# Substitutions in a nanobody modelled against an archaeal ArsR family regulator

The starting design is a 119-residue nanobody (VHH), numbered sequentially rather than by an antibody scheme. Its target is an ArsR family transcriptional regulator, or possibly one domain of it, from a Thermoproteota archaeon. All structures and binding outcomes here are computed predictions, and none is measured.

Target: MKGEASKYDYRVVYSLRRSWIRRNVLKFLVSIHPEPSYPQEIARRIGARSTDVLGALRGSSKRYKSTFSLVKLGLVEVLSSSDWPKKLYRATELGIKVWREFIEESQAD

Starting design: QVQLVESGGGLVQAGGTLKLSCAASGSNFSRSLMAWYRQAPGKQRELVASILTPRFINYADSVKGRFTISKDNAENTLYLRMNSLKPEDTAVYYCKAVLFGTTGSEDYWGQGTQVTVSS

In silico complex, binder last:
């Protein structure tokens, strides 16, 4: 079961399997790609608290280790620039591929 | 590598209208943050407007309600429609592209187009 090597870092599969927040944040961002979003919108759309969404995206000291965060794993990118007043988040190409394969593997079983 | 070429500048009377264009070459235009900046003589370059998508647009207070930024992803072209022009809008207008990558962002600038508003 755990010996079926993904093409991806083991932390990707582990991260998504262990957290419905991470799964649903990624699911939402993939569904709106290439449109970005922000933590409060994501939280409203998936039925979660903004702090939990932020933890899934970038990690927190209490609940969400940054090593398993969607940004750290390369599944989501942060759009930040001096030309724009707030940080936005968008699924990466890797995030889209991982999500599609994660769903296919889950449904095939 | 991105190249940006502005056009549409010129001389116009106060109250008039101009439409600036910025043709972008290279990849990732649709995913980039695009912006217009301007620089008047003796002043620092300032942000006029920026757009990532139609939902994420920002304007400088001095141009709100008069200027409209838009982005045509099919033509890889950024626009600035400037209405109700004032002499204070006289400046060189620059196109900027911000490309986001995994290791950070890269900024690209056009060479600018002159806009002159006579009273």
């Amino acid at each position: 079961m755990k010996g079926e090597a993904s093409k991806y870092d083991y932390r990707v599969v582990y991260s998504l399997r262990r957290s419905w927040i991470r799964r649903n944040v990624l699911k939402f961002l993939v569904s709106i790609h290439p449109e970005p979003s922000y933590p409060q919108e994501i939280a409203r759309r998936i039925g979660a608290r903004s702090t939990d969404v932020l933890g899934a995206l970038r990690g927190s000291s209490k609940r969400y280790k940054s090593t398993f965060s969607l940004v750290k794993l390369g599944l989501v990118e942060v759009l930040s620039s001096s030309d724009w007043p707030k940080k936005l988040y968008r699924a990466t190409e890797l995030g889209i591929k991982v999500w599609r394969e994660f769903i296919e593997e889950s449904q095939a079983d | 590598q991105v190249q940006l070429v502005e056009s549409g500048g010129g001389l116009v009377q106060a109250g008039g209208t101009l439409k600036l264009s910025c043709a972008a070459s290279g990849s990732n235009f649709s995913r980039s943050l695009m912006a217009w900046y301007r620089q008047a003589p003796g002043k620092q370059r300032e942000l006029v407007a920026s757009i990532l998508t139609p939902r994420f647009i920002n304007y400088a207070d001095s141009v709100k309600g008069r200027f409209t930024i838009s982005k045509d992803n099919a033509e890889n072209t950024l626009y600035l429609r400037m209405n109700s022009l004032k002499p204070e809008d006289t400046a060189v207008y620059y196109c900027k592209a911000v490309l986001f990558g995994t290791t950070g962002s890269e900024d690209y600038w056009g060479q600018g187009t002159q806009v002159t508003v006579s009273s």

The binder sits mainly on two target loops. One presents Asp83, which is surrounded by the binder's Leu33, Tyr37, Ser50 and Lys96, and the neighbouring Trp84. The other carries Glu35, Pro36 and Tyr38 and faces CDR2. At another edge of the site, CDR1 reaches the target's Glu77 and Arg90, while CDR3 lies along target residues 79 to 81.

## 1. P54D

Pro54, in the binder's CDR2, makes no lasting contact with the target. The P54D variant, modelled in complex with the target, is seemingly a weaker binder. It has no reliable pose, and contacts do not explain the loss, although proline may help shape the loop in this design.

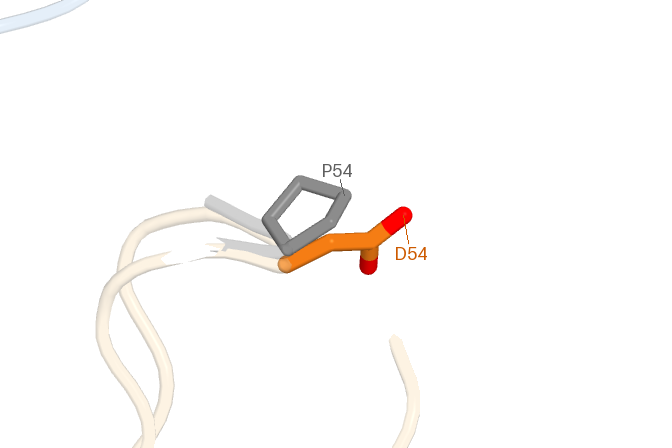
P54D, with no target residue near enough to draw; in the close-ups the old side chain is gray, the new one orange and target residues blue. Each close-up shows one of several predicted models, with close polar atoms joined by dashes; only those that persist from model to model count as bonds in the text.

## 2. V98I

Val98 in CDR3 only grazes the target's Ser81 and Asp83. Per the model, V98I probably impairs recognition of the target. The binder cannot be placed with confidence, and there may be no room for an extra methylene beside this loop.

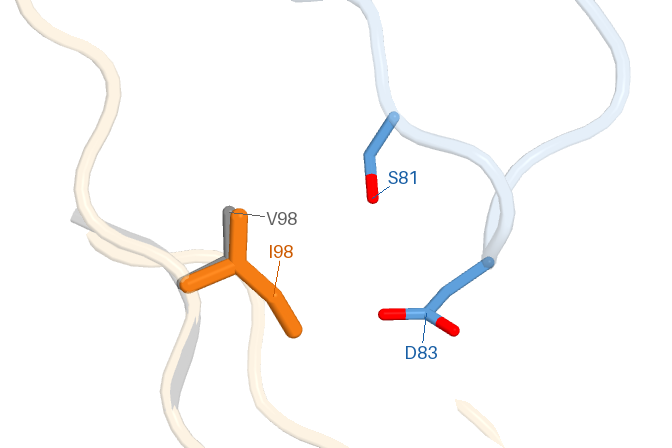
V98I laid onto the earlier design's pose, with target Ser81 and Asp83.

## 3. I57M

Ile57 in CDR2 has marginal contact with the target's Trp84. With I57M, the binder likely ranks alongside the best design so far in predicted binding, and the substitution is not kept. Methionine is just as peripheral, which probably explains the tolerance. Elsewhere, the binder's Phe100 loses contact with the target's Ser81.

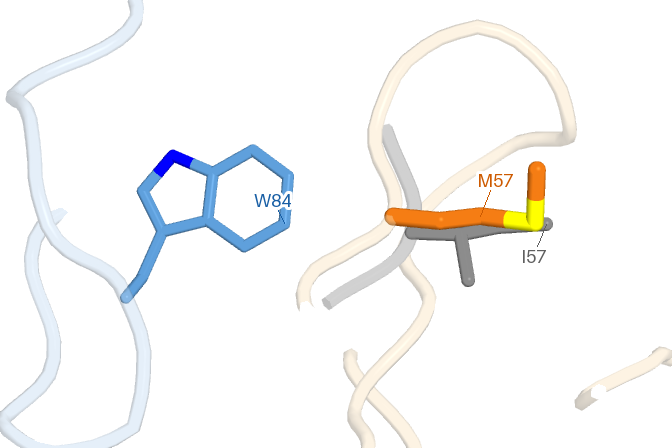
I57M beside target Trp84.

## 4. S50D

Ser50 in CDR2 hydrogen-bonds to the backbone of the target's Asp83. With S50D, the modelled binder may well bind far less avidly. No dependable pose emerges. Aspartate probably costs the hydrogen bond while placing a negative charge beside the target's own carboxylate.

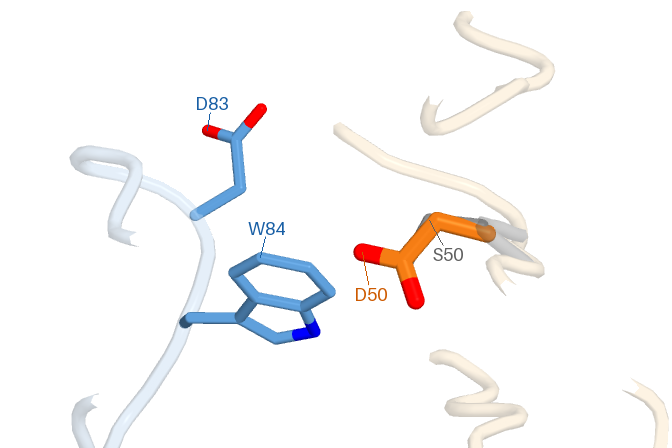
S50D with target Asp83 and Trp84.

## 5. T53H and N58V

In CDR2, Thr53 lies against the target's Glu35 and hydrogen-bonds to it, while Asn58 rests on the target's Trp84. When both substitutions are made, predicted binding goes down. The pose becomes uncertain. A disrupted bond to Glu35 or a poorer fit against Trp84 could be responsible, and the pair cannot be separated.

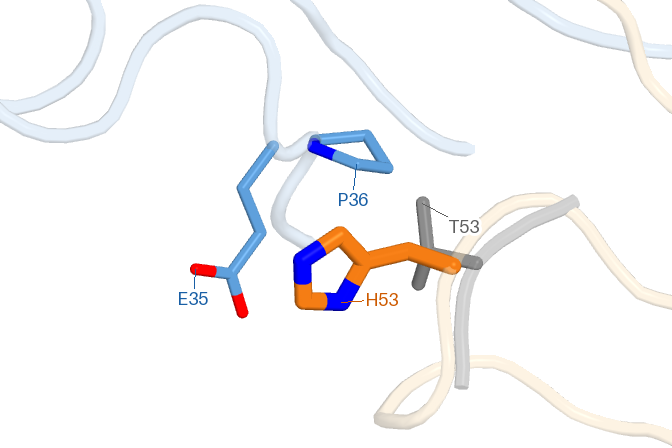
T53H with target Glu35 and Pro36.

## 6. F100V

Phe100 in CDR3 covers the target's Leu79, Ser80 and Ser81. F100V likely gives a poorer binder than the best design so far, according to the prediction. No convincing complex forms in the model. Valine is hydrophobic too, but probably too short to span the surface that the ring covers.

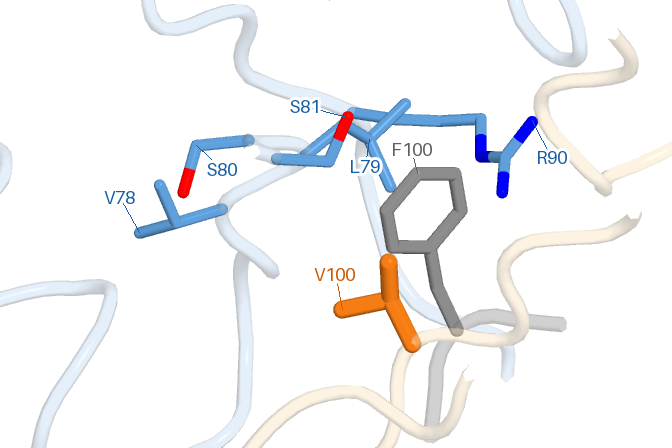
F100V with target Val78, Leu79, Ser80, Ser81 and Arg90.

## 7. R55L and F100H

Arg55 in CDR2 forms salt bridges with the target's Glu35 and Glu41, and Phe100 lies along target residues 79 to 81. The modelled double variant is seemingly a much weaker binder. Its placement is unresolved. Leucine cannot form salt bridges and histidine offers a smaller, more polar ring, so either or both could contribute.

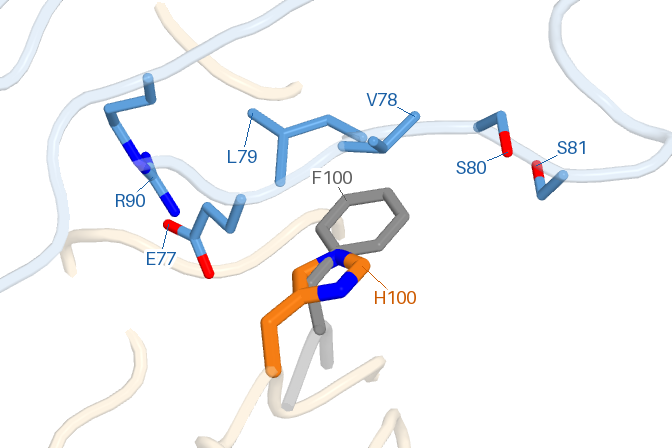
F100H with target residues Glu77 to Ser81 and Arg90.

## 8. R55K

This variant changes only Arg55, the binder's link to the target's Glu35 and Glu41. Per the model, R55K probably impairs recognition severely. No reliable pose remains even though the charge is conserved. Arginine's longer reach and broad guanidinium group may be needed to engage both carboxylates.

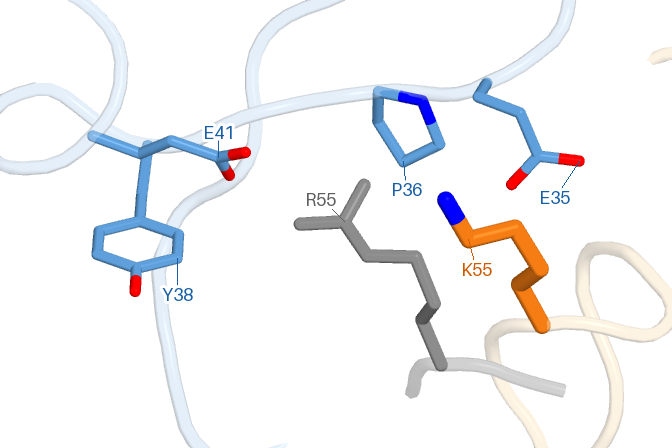
R55K with target Glu35, Pro36, Tyr38 and Glu41.

## 9. R31P

Arg31 in CDR1 forms a salt bridge with the target's Glu77. It also lies against the target's like-charged Arg90, sharing a backbone hydrogen bond with it. With R31P, the binder likely ranks below the best design so far in predicted binding. The model finds no settled pose. Proline removes the salt bridge and may distort the CDR1 backbone.

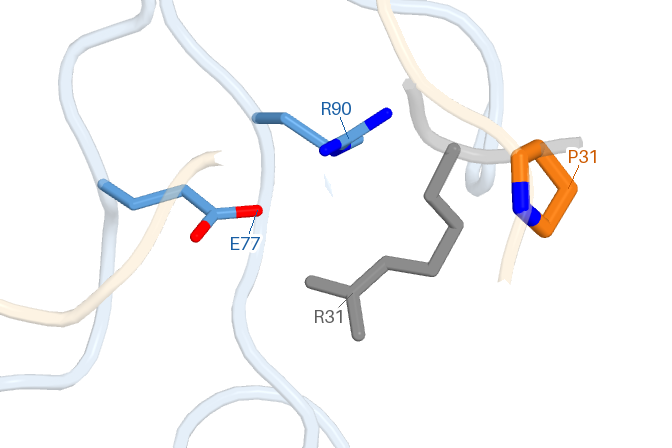
R31P laid onto the earlier design's pose, with target Glu77 and Arg90.

## 10. F56L

Phe56 in CDR2 nestles against the target's Pro36, Tyr38, Trp84 and Leu88. With F56L, the modelled binder may well bind about as before, and the substitution is not kept. Leucine touches the target's Tyr38, Glu41 and Trp84. The binder's Asn58 gains contact with the target's Pro85, but Thr53 loses its hydrogen bond to the target's Glu35. The aromatic ring appears dispensable despite its extensive contacts.

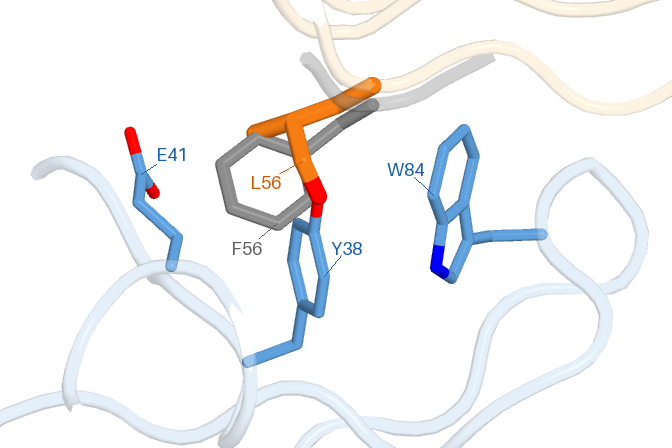
F56L with target Tyr38, Glu41 and Trp84, the old binder laid onto the new pose.

## 11. R55S

The binder's Arg55 still pairs with the target's Glu35 and Glu41. When it becomes serine, predicted binding goes down. The complex is poorly defined, probably because a short neutral side chain cannot replace the salt bridges. Arginine does best of the residues tried in this pose, though contacts do not explain why serine costs less than lysine.

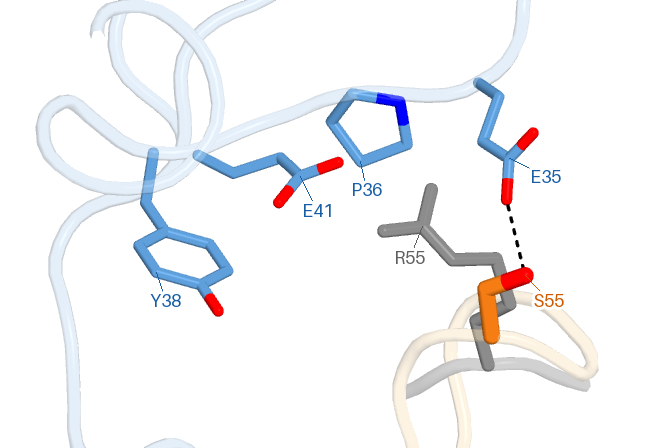
R55S with target Glu35, Pro36, Tyr38 and Glu41.

## 12. F56G

This substitution removes the binder's Phe56 ring from among the target's Pro36, Tyr38, Trp84 and Leu88. By prediction, F56G likely gives a better binder, and it becomes the best design so far.

The pose shifts, and the Gly56 backbone hydrogen-bonds to the target's Tyr38. The binder's Leu52 now meets the target's Tyr38 and Trp84, while Thr53 trades Glu35 for a hydrogen bond to Tyr38. Removing the side chain probably lets CDR2 settle closer to Tyr38, an arrangement that leucine does not achieve.

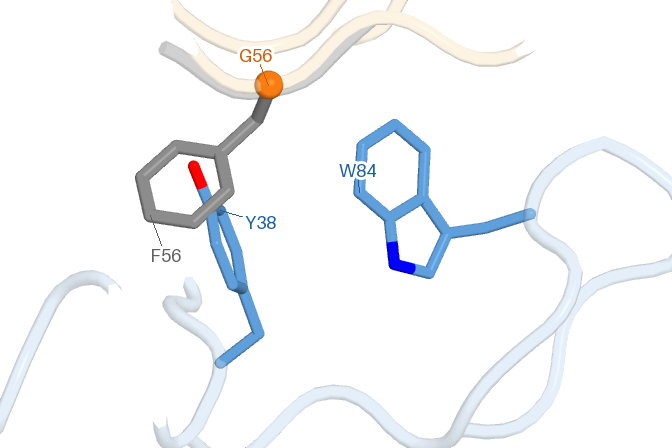
F56G with target Tyr38 and Trp84, the old binder laid onto the new pose.

## 13. L33D

In the shifted pose, Leu33 of CDR1 rests against the target's Asp83 and Trp84. The modelled L33D variant is seemingly a far weaker binder. It has no trustworthy pose. As with S50D, a carboxylate beside Asp83 is probably repelled, and here hydrophobic contact is sacrificed as well.

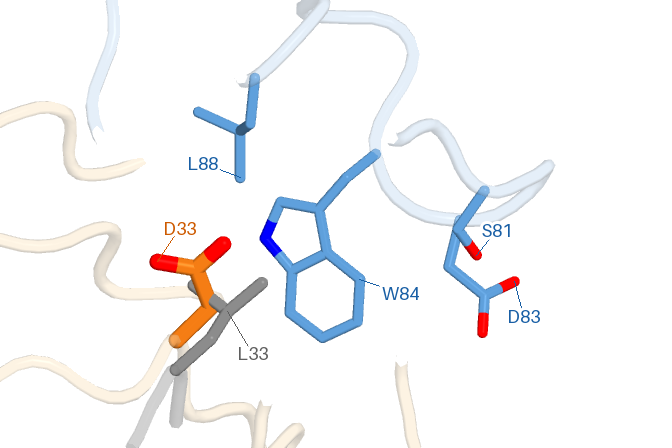
L33D with target Ser81, Asp83, Trp84 and Leu88.

## 14. R31Y and T53R

The binder's Arg31 now touches the target's Glu35, while Thr53 contacts and hydrogen-bonds to the target's Tyr38. Per the model, R31Y with T53R probably enhances recognition, and both are carried forward with F56G.

Tyr31 keeps the contact with Glu35. Arg53 forms salt bridges with the target's Glu35 and Glu41 and hydrogen-bonds to the backbone of its Pro36. Arginine suits this acidic patch, but neither substitution is tested alone, so the gain belongs to the pair. It comes despite the binder's Asp107 approaching the like-charged target Asp83.

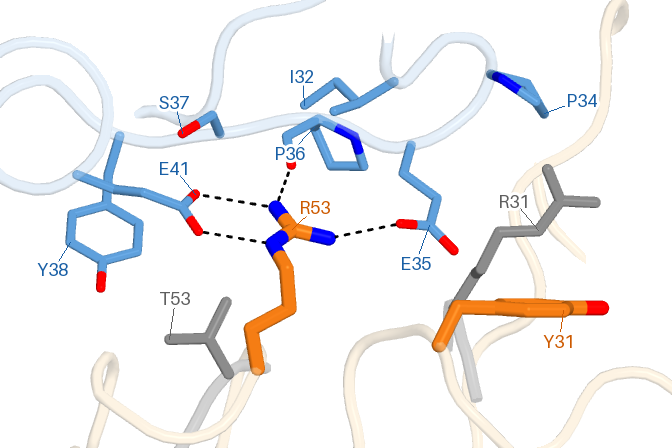
T53R and R31Y with target Ile32, Pro34 to Tyr38, and Glu41.

## 15. G56Y

The binder's Gly56 hydrogen-bonds through its backbone to the target's Tyr38. With G56Y, the binder likely ranks below the best design so far in predicted binding. Tyrosine touches the target's Tyr38, Glu41 and Trp84, and further contacts appear with its Pro34 and Arg90, but the Gly56 hydrogen bond is gone. As with phenylalanine and leucine, bulk probably obstructs the close backbone approach, and added contacts do not compensate.

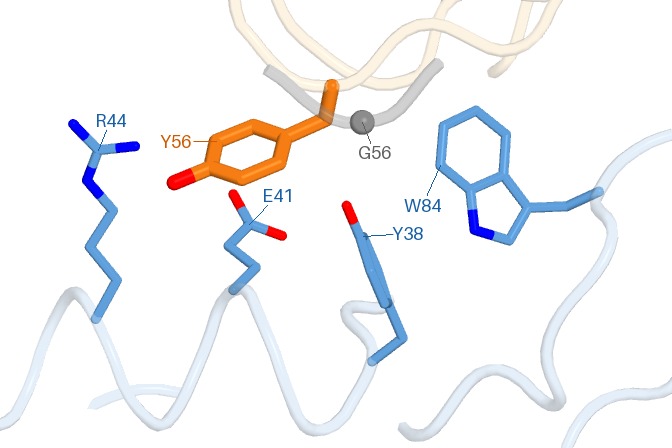
G56Y with target Tyr38, Glu41, Arg44 and Trp84.

## 16. I51V and F100R

Ile51 in CDR2 just brushes the target's Trp84, and Phe100 now lies against the target's Glu35, Pro36 and Leu79. With I51V and F100R, the modelled binder may well bind less avidly. Val51 remains marginal. Arg100 keeps Glu35 and Pro36 but loses Leu79 and forms no salt bridge, while the binder's Tyr31 leaves Glu35. Lost hydrophobic contact would fit the F100V result, although I51V may also contribute.

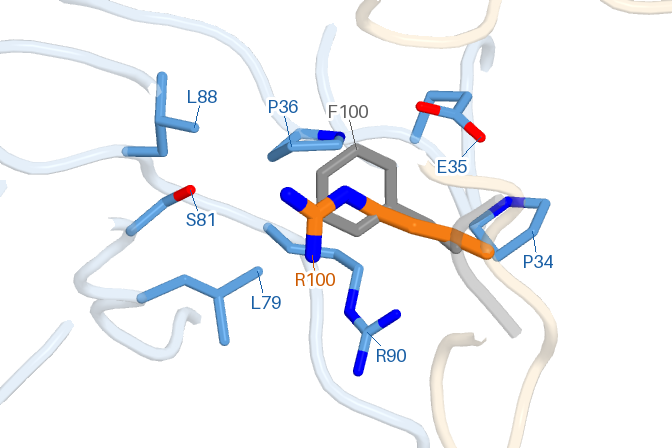
F100R with target Pro34, Glu35, Pro36, Leu79, Ser81, Leu88 and Arg90.

## 17. K96R

Lys96 in CDR3 lies against the target's Asp83 and forms a salt bridge with it. When it becomes arginine, predicted binding goes down sharply. Arg96 keeps both interactions, and the binder's Asp107 is no longer close to Asp83, so the contacts do not explain the loss. The larger guanidinium may fit poorly in this crowded site.

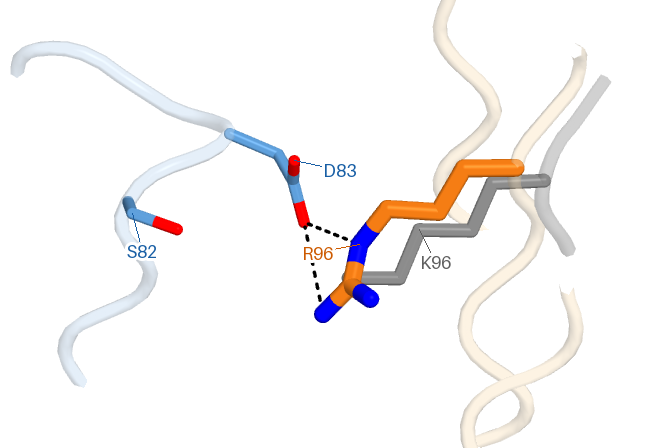
K96R with target Ser82 and Asp83.

## 18. P54D

Pro54 of the binder again has no lasting target contact, but is now flanked by Arg53 and Arg55, with Gly56 beyond. In this setting, P54D is predicted to give a likely better binder than the best design so far, and it is kept.

Asp54 makes no lasting contact either. The binder's Ser32 replaces Tyr31 against the target's Glu35, and Leu33 loses the target's Trp84. These changes do not clearly explain the gain. Since the same substitution is unfavorable in variant 1, its effect probably depends on the shape of the surrounding loop.

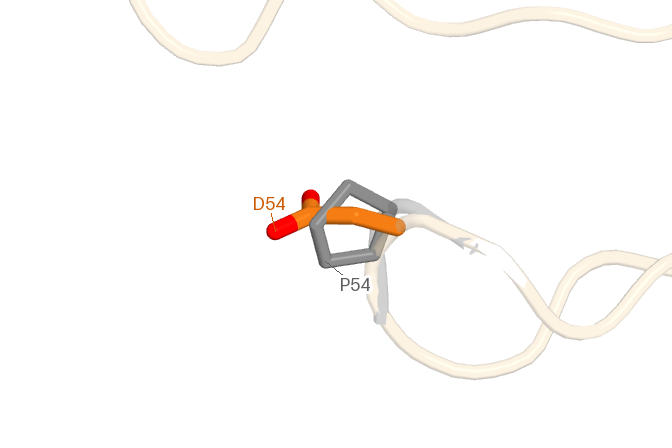
P54D, with no target residue near enough to draw.

## The final design and what the target favors

The best design overall carries R31Y, T53R, P54D and F56G. It is predicted to bind far better than the start, with moderate confidence in the interface.

Final design: QVQLVESGGGLVQAGGTLKLSCAASGSNFSYSLMAWYRQAPGKQRELVASILRDRGINYADSVKGRFTISKDNAENTLYLRMNSLKPEDTAVYYCKAVLFGTTGSEDYWGQGTQVTVSS

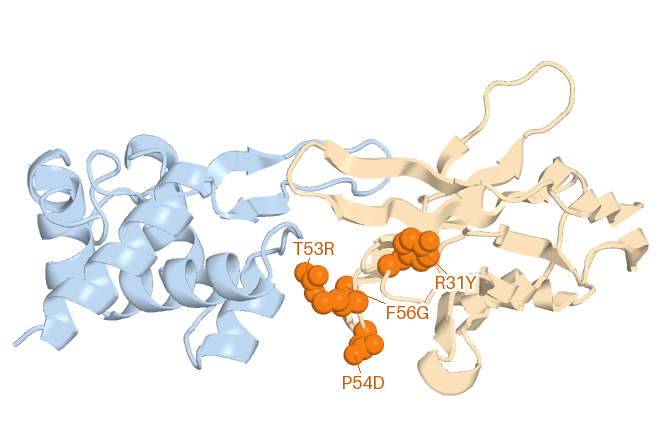
The final complex, with the target pale blue, the binder pale orange and side chains that differ from the start as orange spheres.

The predictions favor a close-fitting pocket for the target's Asp83. The binder supplies Lys96 for the salt bridge, Tyr37 and Ser50 for hydrogen bonds, and Leu33 and Leu47 for nonpolar contact. Acidic residues at binder positions 33 and 50 are strongly disfavored, as is arginine at 96, and even isoleucine at 98 fares poorly in the starting pose.

At the target's Glu35 and Glu41, the predictions favor arginine, supplied by binder position 55 in the starting pose and 53 in the final one. Arg55 ends up beside the target's like-charged Arg44, where its value is untested. The target's Tyr38 is best met by the backbone of Gly56, with Leu52 covering Tyr38 and Trp84, so bulk at 56 is best avoided. Phenylalanine remains the preferred residue at binder position 100, against the target's Glu35 and Pro36, while aspartate at 54 is favored only in the remodelled CDR2.